Engineer: The target is a protein adenylyltransferase: MPPKNLTKNSILKLLNAHRTDFKQYSVKKLGLFGSYLNGKPKKNSDIDLFVELEKPTFDNYMELKFLLEGIFSRKIDLVTEGALKPALKYIKKEAAYAEVA

The starting antibody Fv is: VH: QVQLVQSGAEVKKPGASVKVSCKAFGYTFTEYGMHWVRQAPGQGLEWVGWIYLKRGRTKYAQKFQGRVTMTRDTSISTAYMELSRLRSDDTAVYYCARGVLSDYSPILDVWGQGTMVTVSS VL: DIQMTQSPSSVSASVGDRVTIACRASQDILTLLNWYQQRPGKAPQLLIYAASKLESGVPSRFSGSGSGTDFTLTINSLQPEDFATYYCQQSKSGITTFGGGTKLEIK

A model of the two together, with the target as the first chain:
């Protein structure tokens, strides 16, 4: 199967195109990190996304994860703000954020 | 208060199927995930798969693709795991476990008592 | 899939000892690592989540640390009820995986 040519910019463009869809799951921030941010993804690398949810319920997390997997046709490693330790807060700082409505 | 109660032990022959049930008490069943984890005698924990109870959407470990089916009946707050074409190395205790976010992190916070499935000729 | 490697596979210790159990992930899982305790004949129970957060009701002698790929569970001043098997579990991927377990036995 020819791979989709996913880059940092194409990922952010797709996220921005769906920005109104994320509000129903209480998204405050949605950012790209990991290999696609750093420019060295392997073929079929999972997409690492950081999310701040206003209501971090299981349903909001899972529905957002399913929506994102549908958008990209890829596994999404979706990381919430509450899962980060202070030593890892640079991920929030360094992430490339999508627009959220 | 929150409790998962599983069906009783099963003895099966190779080639058969088994369906294990897991009934939930004390919480809103469809607001959580349900995971299935097995443990062969003297061995470690092995994740089989999980079901998002609200929509019935599933994910399975690659090892079980094509042999496992996870379902639920929301009217009786019960999840099911069916494993087909049983082999002797499927002999294990099968646990259900509730999936939830706690302080924003995915966890397995409540476990059933386990169901022993023995596959022997 | 993310492989989780625990070490040691077993350890013998005495009541009052300090024990440290290691868990290594095959790729970066940030802090998305949980620890479970399983007493003989019982279902597993959650001890620690998000690498270092204690589940409600877990004694403070248990602690977890680490991030990225290397994690530890520490039990200070072992009690008789702590002799059990301990499992780590990564929760970063939708395909979650467990370590092989570390059996803690009385010396």
């Amino acid at each position: 199967m020819p791979p989709k040519n996913l880059t940092k910019n194409s990922i952010l463009k797709l996220l921005n195109a769906h920005r109104t869809d994320f509000k129903q799951y209480s998204v405050k921030k949605l950012g790209l990190f990991g290999s696609y941010l750093n420019g060295k993804p392997k073929k079929n690398s999972d997409i690492d996304l950081f999310v701040e949810l206003e209501k971090p319920t299981f349903d909001n997390y899972m529905e957002l994860k399913f929506l994102l997997e549908g958008i990209f046709s890829r596994k999404i490693d979706l990381v919430t703000e509450g899962a980060l330790k202070p030593a890892l807060k640079y991920i929030k700082k360094e992430a490339a954020y999508a627009e959220v409505a | 208060q929150v409790q998962l109660v599983q069906s009783g032990a099963e003895v099966k022959k190779p080639g058969a199927s088994v369906k294990v049930s897991c009934k939930a008490f004390g919480y809103t069943f469809t607001e959580y995930g349900m995971h299935w984890v097995r443990q062969a005698p003297g061995q470690g924990l092995e994740w089989v798969g999980w079901i998002y109870l609200k929509r019935g959407r599933t994910k399975y470990a690659q090892k079980f693709q094509g042999r496992v089916t996870m379902t639920r009946d929301t009217s009786i707050s019960t999840a099911y795991m069916e494993l087909s074409r049983l082999r002797s190395d499927d002999t294990a205790v099968y646990y259900c476990a509730r999936g939830v976010l706690s302080d924003y992190s995915p966890i397995l916070d409540v476990w059933g008592q386990g169901t022993m499935v023995t596959v022997s000729s | 899939d993310i492989q989780m490697t625990q070490s040691p596979s077993s350890v013998s210790a005495s009541v009052g000892d300090r024990v440290t159990i290691a868990c290594r992930a095959s790729q970066d899982i940030l802090t998305l690592l949980n620890w479970y305790q399983q007493r003989p004949g019982k279902a597993p129970q959650l001890l620690i989540y998000a690498a270092s957060k204690l589940e409600s009701g877990v004694p403070s002698r248990f602690s977890g640390s680490g991030s990225g790929t290397d994690f530890t569970l520490t039990i200070n001043s072992l009690q008789p009820e702590d002799f059990a098997t301990y499992y780590c579990q990564q929760s970063k991927s939708g395909i979650t995986t467990f370590g092989g377990g570390t059996k803690l036995e009385i010396k």

Where do they meet?

Analyst: VH covers a helical patch around target F58, M62 and F66, edged by acidic D59, E63 and E69. VL meets hydrophobic V79, L88 and I91, plus D48 and D77. Binder residues carry VH or VL, target residues go without, and numbering is sequential along each chain. All structures and outcomes here are computed predictions, not measurements.

Engineer: Does VH G99E + VL G94D favour or disfavour binding?

Analyst: It favours predicted binding and becomes the working design. Both glycines only graze the target. Now VH E99 packs against F58, which VH W50 lets go, while VL D94 rests on K65 and forms a salt bridge with K75, despite nearby E69. Either mutation could be responsible.

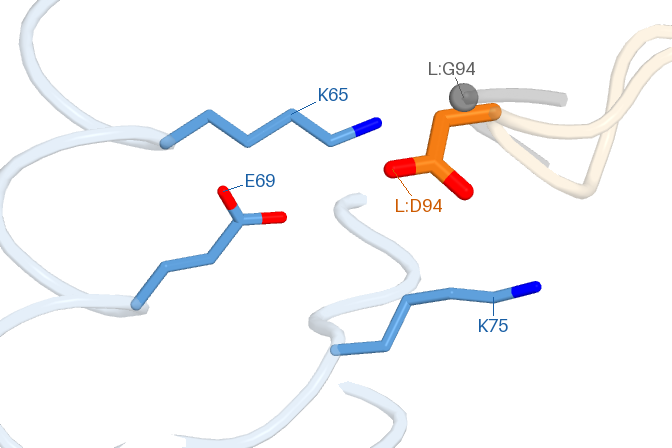
VL G94D beside target K65, E69 and K75, with the old side chain gray, the new one orange and target residues blue. The close-ups each come from a single predicted structure, whose polar contacts are dashed; the text goes by what most predictions agree on, which may be fewer bonds.

Engineer: Sort VL E55Q: stronger binder, weaker binder, or no change?

Analyst: No change is predicted, so it is set aside. Neither side chain holds a target contact from this CDR-L2 position. VL S93 and VL D94 lose bonds to K75, at no evident cost.

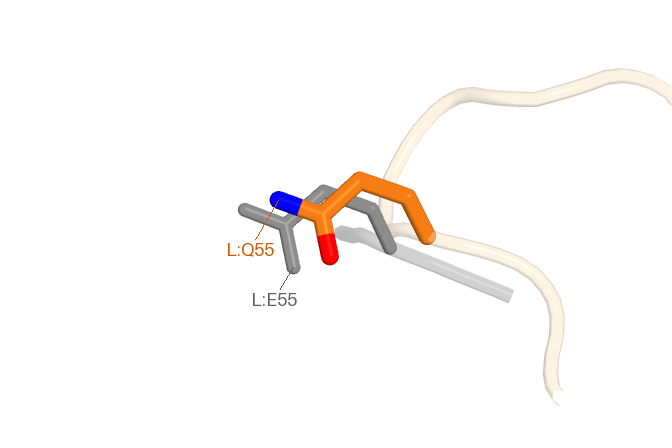
VL E55Q, with no target residue close enough to draw.

Engineer: Quick check on VH Y104F + VL L32K: gain, loss, or wash?

Analyst: A predicted loss. In the working design, VH Y104 lies against P56, T80 and G82, and VL L32 against A83. This candidate cannot be placed reliably, so its contacts are unknown. Removing a hydroxyl or putting charge beside a nonpolar surface might be the cause.

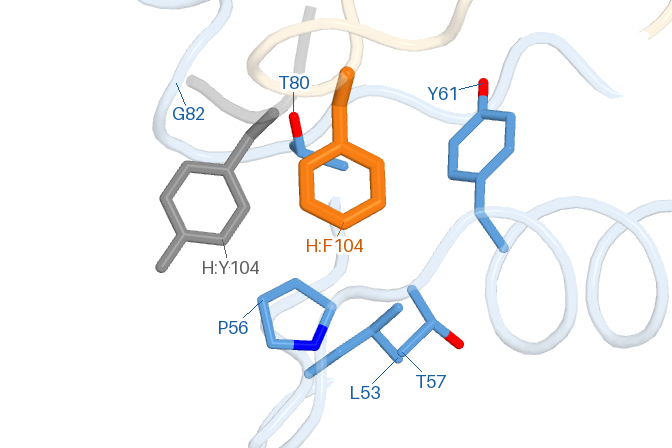
VH Y104F with target residues including P56, T80 and G82.

Engineer: Is VH Y32I + VH R55K + VH L101V expected to increase affinity?

Analyst: No, a decrease is expected. VH L101 packs against F58 and Y61, whereas the shorter valine hardly reaches F58. VH K55 keeps the E63 salt bridge but loses arginine's packing on E63 and F66. VH position 32 only brushes F58 either way, and VL D94 loses its K75 bridge. Reduced packing plausibly explains the decline.

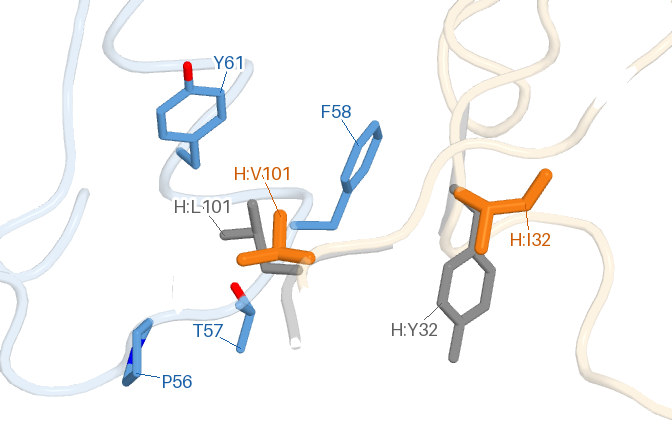
VH L101V and VH Y32I near target P56, T57, F58 and Y61.

Engineer: Does VL I95P help or hinder binding?

Analyst: It helps greatly in the prediction and joins the working design. Isoleucine only skims K75, and proline has no steady contact, but other residues gain: VL S93 hydrogen-bonds to D77, VL D94 moves its salt bridge from K75 to K65, and VL L32 packs against V79. Proline restricts the backbone, so it may hold CDR-L3 in a better-fitting shape.

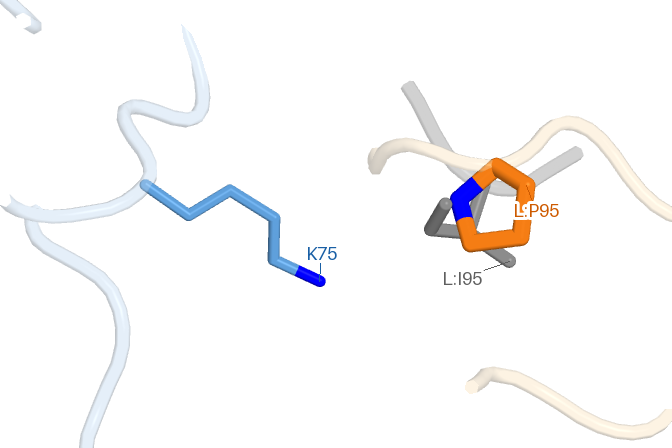
VL I95P near target K75.

Engineer: Where does VH E99L + VH Y104E + VL T31N fall: stronger, weaker, or unchanged?

Analyst: Stronger, as modelled, and all three carry forward. VH L99 keeps the F58 contact with a nonpolar side chain suited to an aromatic ring. VH E104 retains tyrosine's packing and backbone bond to T80, adding hydrogen bonds to T80 and the G82 backbone. VL N31 still holds the A83 backbone and K85, and now reaches L88. Elsewhere, VH Y32 gains F58 and VL L30 gains L84. The credit cannot be divided among the mutations.

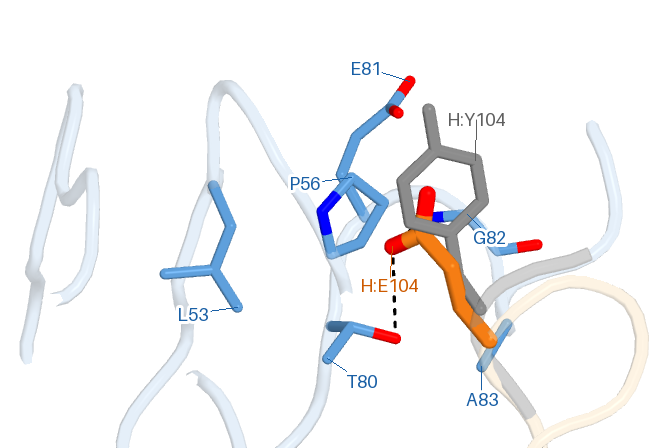
VH Y104E with target residues including P56, T80 and G82.

Engineer: VH R57W: gain, loss, or wash?

Analyst: A predicted wash, so arginine stays. Both side chains lean on F66 from CDR-H2. VH L99 picks up M62, but neither that contact nor the large ring brings an evident benefit.

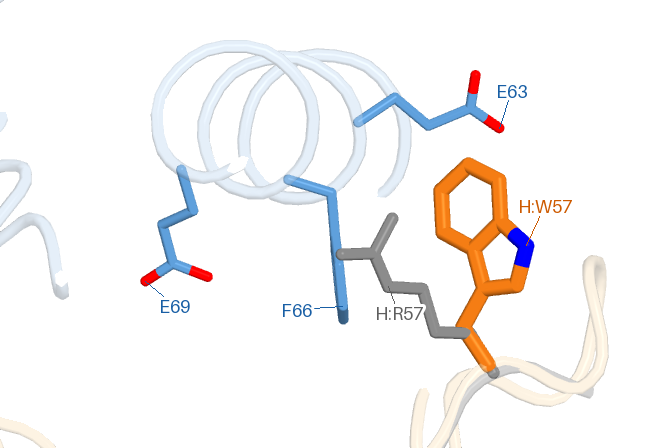
VH R57W beside target E63, F66 and E69.

Engineer: Should VH S105V + VL L30V + VL P95D raise affinity?

Analyst: No, it is expected to fall. VH V105 packs against A83, which serine only grazes, and VL D95 gains a salt bridge to K75. However, VL V30 keeps F33 and I91 while losing leucine's reach to V79 and L84. VL K92 also loses its D77 bridge, and VL S93 its bonds to D46 and D77, perhaps because the proline no longer shapes their loop.

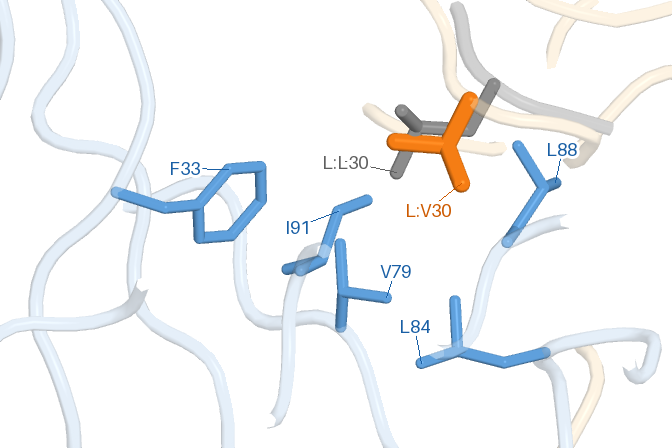
VL L30V among target F33, V79, L84, L88 and I91.

Engineer: Is VH W50R + VH E104T + VL L30M favourable or unfavourable?

Analyst: Strongly unfavourable for predicted binding. VH W50 lies against M62 and F66, a hydrophobic surface that arginine scarcely touches. VH T104 keeps the hydrogen bonds but loses packing on G82, and VL M30 trades L84 for L88. VH Y32 also leaves F58, and VL G66 loses its backbone bond to K85. Losing tryptophan is a plausible cause, though it is not isolated.

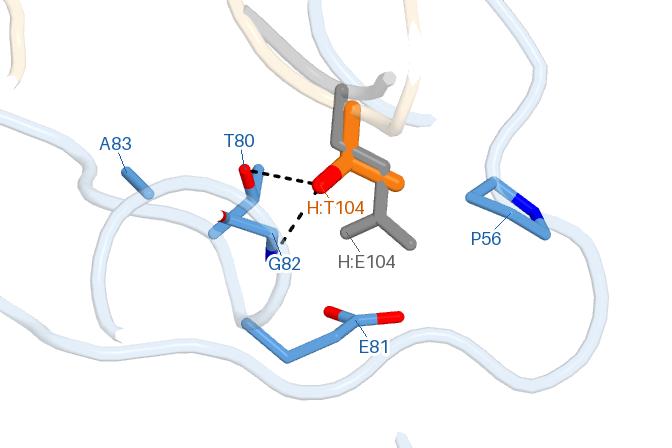
VH E104T with target residues including P56, T80 and G82.

Engineer: Which bin for VH E31Y + VL L30Q + VL D94S: stronger, weaker, or no change?

Analyst: Much weaker by prediction, with no trustworthy placement from which to read new contacts. VH E31 is only at the fringe of F58 and D59. The VL mutations put a polar amide where leucine meets F33, V79, L84 and I91, and remove the charge that pairs with K65. Either could be costly.

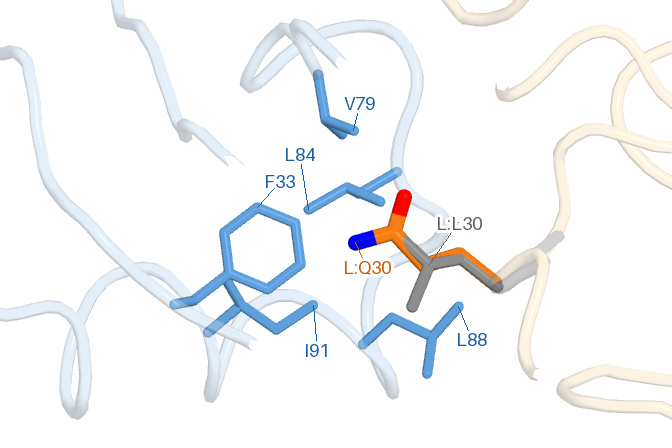
VL L30Q laid onto the working design's pose, with target F33, V79, L84, L88 and I91.

Engineer: Gain, loss, or wash for VH S105R + VL L32D?

Analyst: A computed loss. VH R105 adds packing and a hydrogen bond to the backbone of A83, but VL D32 gives up leucine's V79 contact and finds no steady replacement. VH E104 also loses a T80 hydrogen bond, and VL L30 shifts from L84 to L88. Both candidates with a charge at VL position 32 fare worse, suggesting a nonpolar preference, although each carries another mutation.

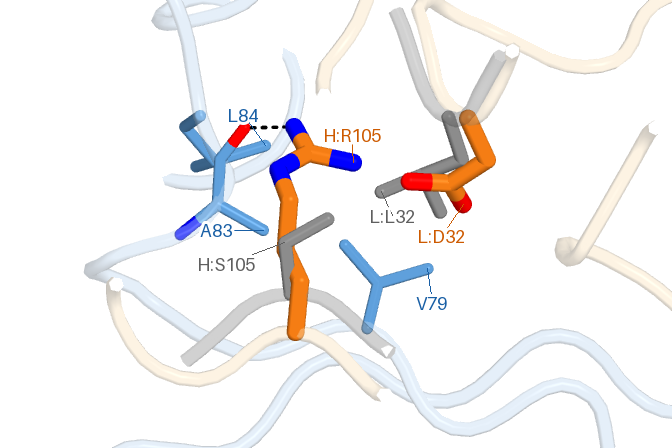
VH S105R and VL L32D near target V79, A83 and L84.

Engineer: Is higher affinity expected from VL L32I?

Analyst: No, about the same is expected, and leucine stays. Isoleucine also packs against V79, consistent with this spot accepting either similarly sized hydrophobic side chain.

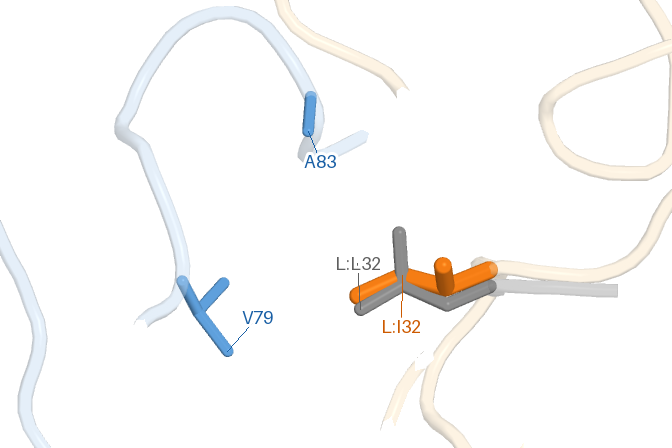
VL L32I beside target V79 and A83.

Engineer: Does VH Y32T + VH L99F + VH E104T favour or disfavour binding?

Analyst: It disfavours modelled binding. VH F99 adds M62 to the F58 contact, but VH T32 hardly reaches F58, where tyrosine packs. VH T104 again keeps its hydrogen bonds while losing packing on G82. The shorter threonines may leave too much surface uncovered.

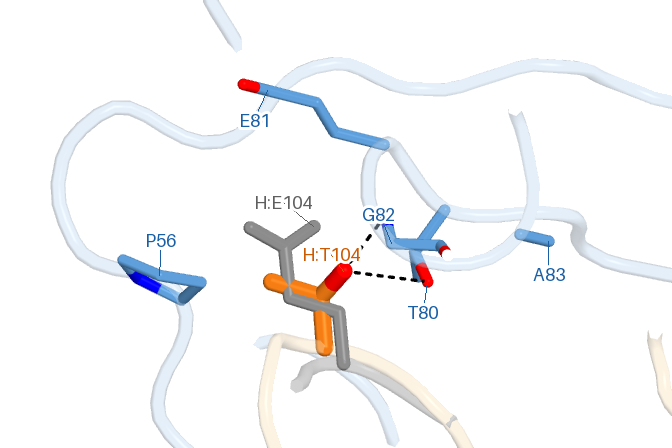
VH E104T near target P56, T80, E81, G82 and A83.

Engineer: And VH L99F alone: stronger, weaker, or unchanged?

Analyst: Essentially unchanged in the prediction, so leucine remains. Phenylalanine meets F58 and M62, yet the extra contact earns nothing evident. That points to VH Y32T, VH E104T or both as the previous candidate's problem.

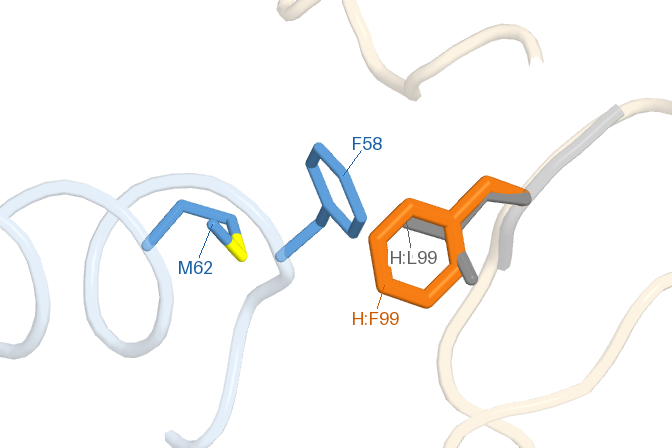
VH L99F beside target F58 and M62.

Engineer: Is VH R57Y + VL D94Q a gain, a loss, or a wash?

Analyst: A predicted loss. VH Y57 rests on F66 as arginine does. VL Q94 keeps the backbone bond to K75 but, being neutral, loses the K65 salt bridge. VH K59 also loses its E69 bridge, and VH R55 its packing on E63. Since VH position 57 tolerates tryptophan, the missing aspartate is the likelier cause, though this is an inference.

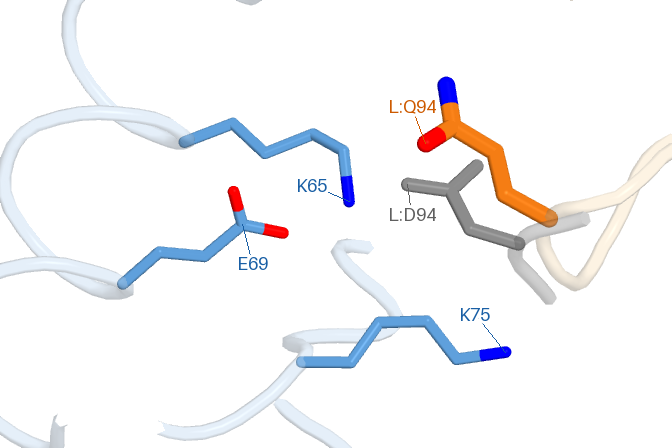
VL D94Q beside target K65, E69 and K75.

Engineer: Which design ranks best overall?

Analyst: The one carrying VH G99L + VH Y104E + VL T31N + VL G94D + VL I95P. It is predicted to bind far better than the start, with a confidently modelled interface: VH: QVQLVQSGAEVKKPGASVKVSCKAFGYTFTEYGMHWVRQAPGQGLEWVGWIYLKRGRTKYAQKFQGRVTMTRDTSISTAYMELSRLRSDDTAVYYCARLVLSDESPILDVWGQGTMVTVSS VL: DIQMTQSPSSVSASVGDRVTIACRASQDILNLLNWYQQRPGKAPQLLIYAASKLESGVPSRFSGSGSGTDFTLTINSLQPEDFATYYCQQSKSDPTTFGGGTKLEIK

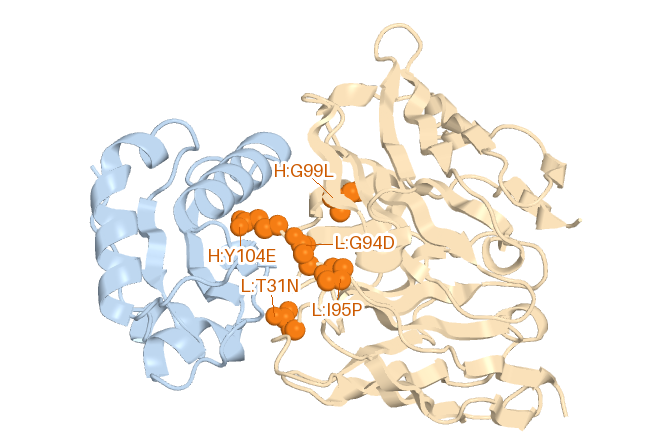
The whole final complex, with the target pale blue, the binder pale orange and side chains that differ from the start as orange spheres.

Engineer: What does this target want from a binder?

Analyst: The predictions favour hydrophobic cover on two patches. F58, Y61, M62 and F66 take aromatic VH Y32, VH W50 and VH Y52, plus VH L99 and VH L101. F33, V79, L84 and I91 take VL L30, with leucine or isoleucine at VL position 32.

Around these, they favour complementary polar groups: VH K54, VH R55, VH K59 and VL K92 against the target's acids, VL D94 against K65, and VH E104 and VL N31 hydrogen-bonding along T80 to A83. Proline at VL position 95 gives the clearest single predicted gain, probably through loop shape.

Larger rings at VH positions 57 and 99 add nothing evident. Shortening the packing side chains, putting charged or polar groups on the hydrophobic patches, and neutralising VL D94 all look worth avoiding, although that evidence comes from combined mutations.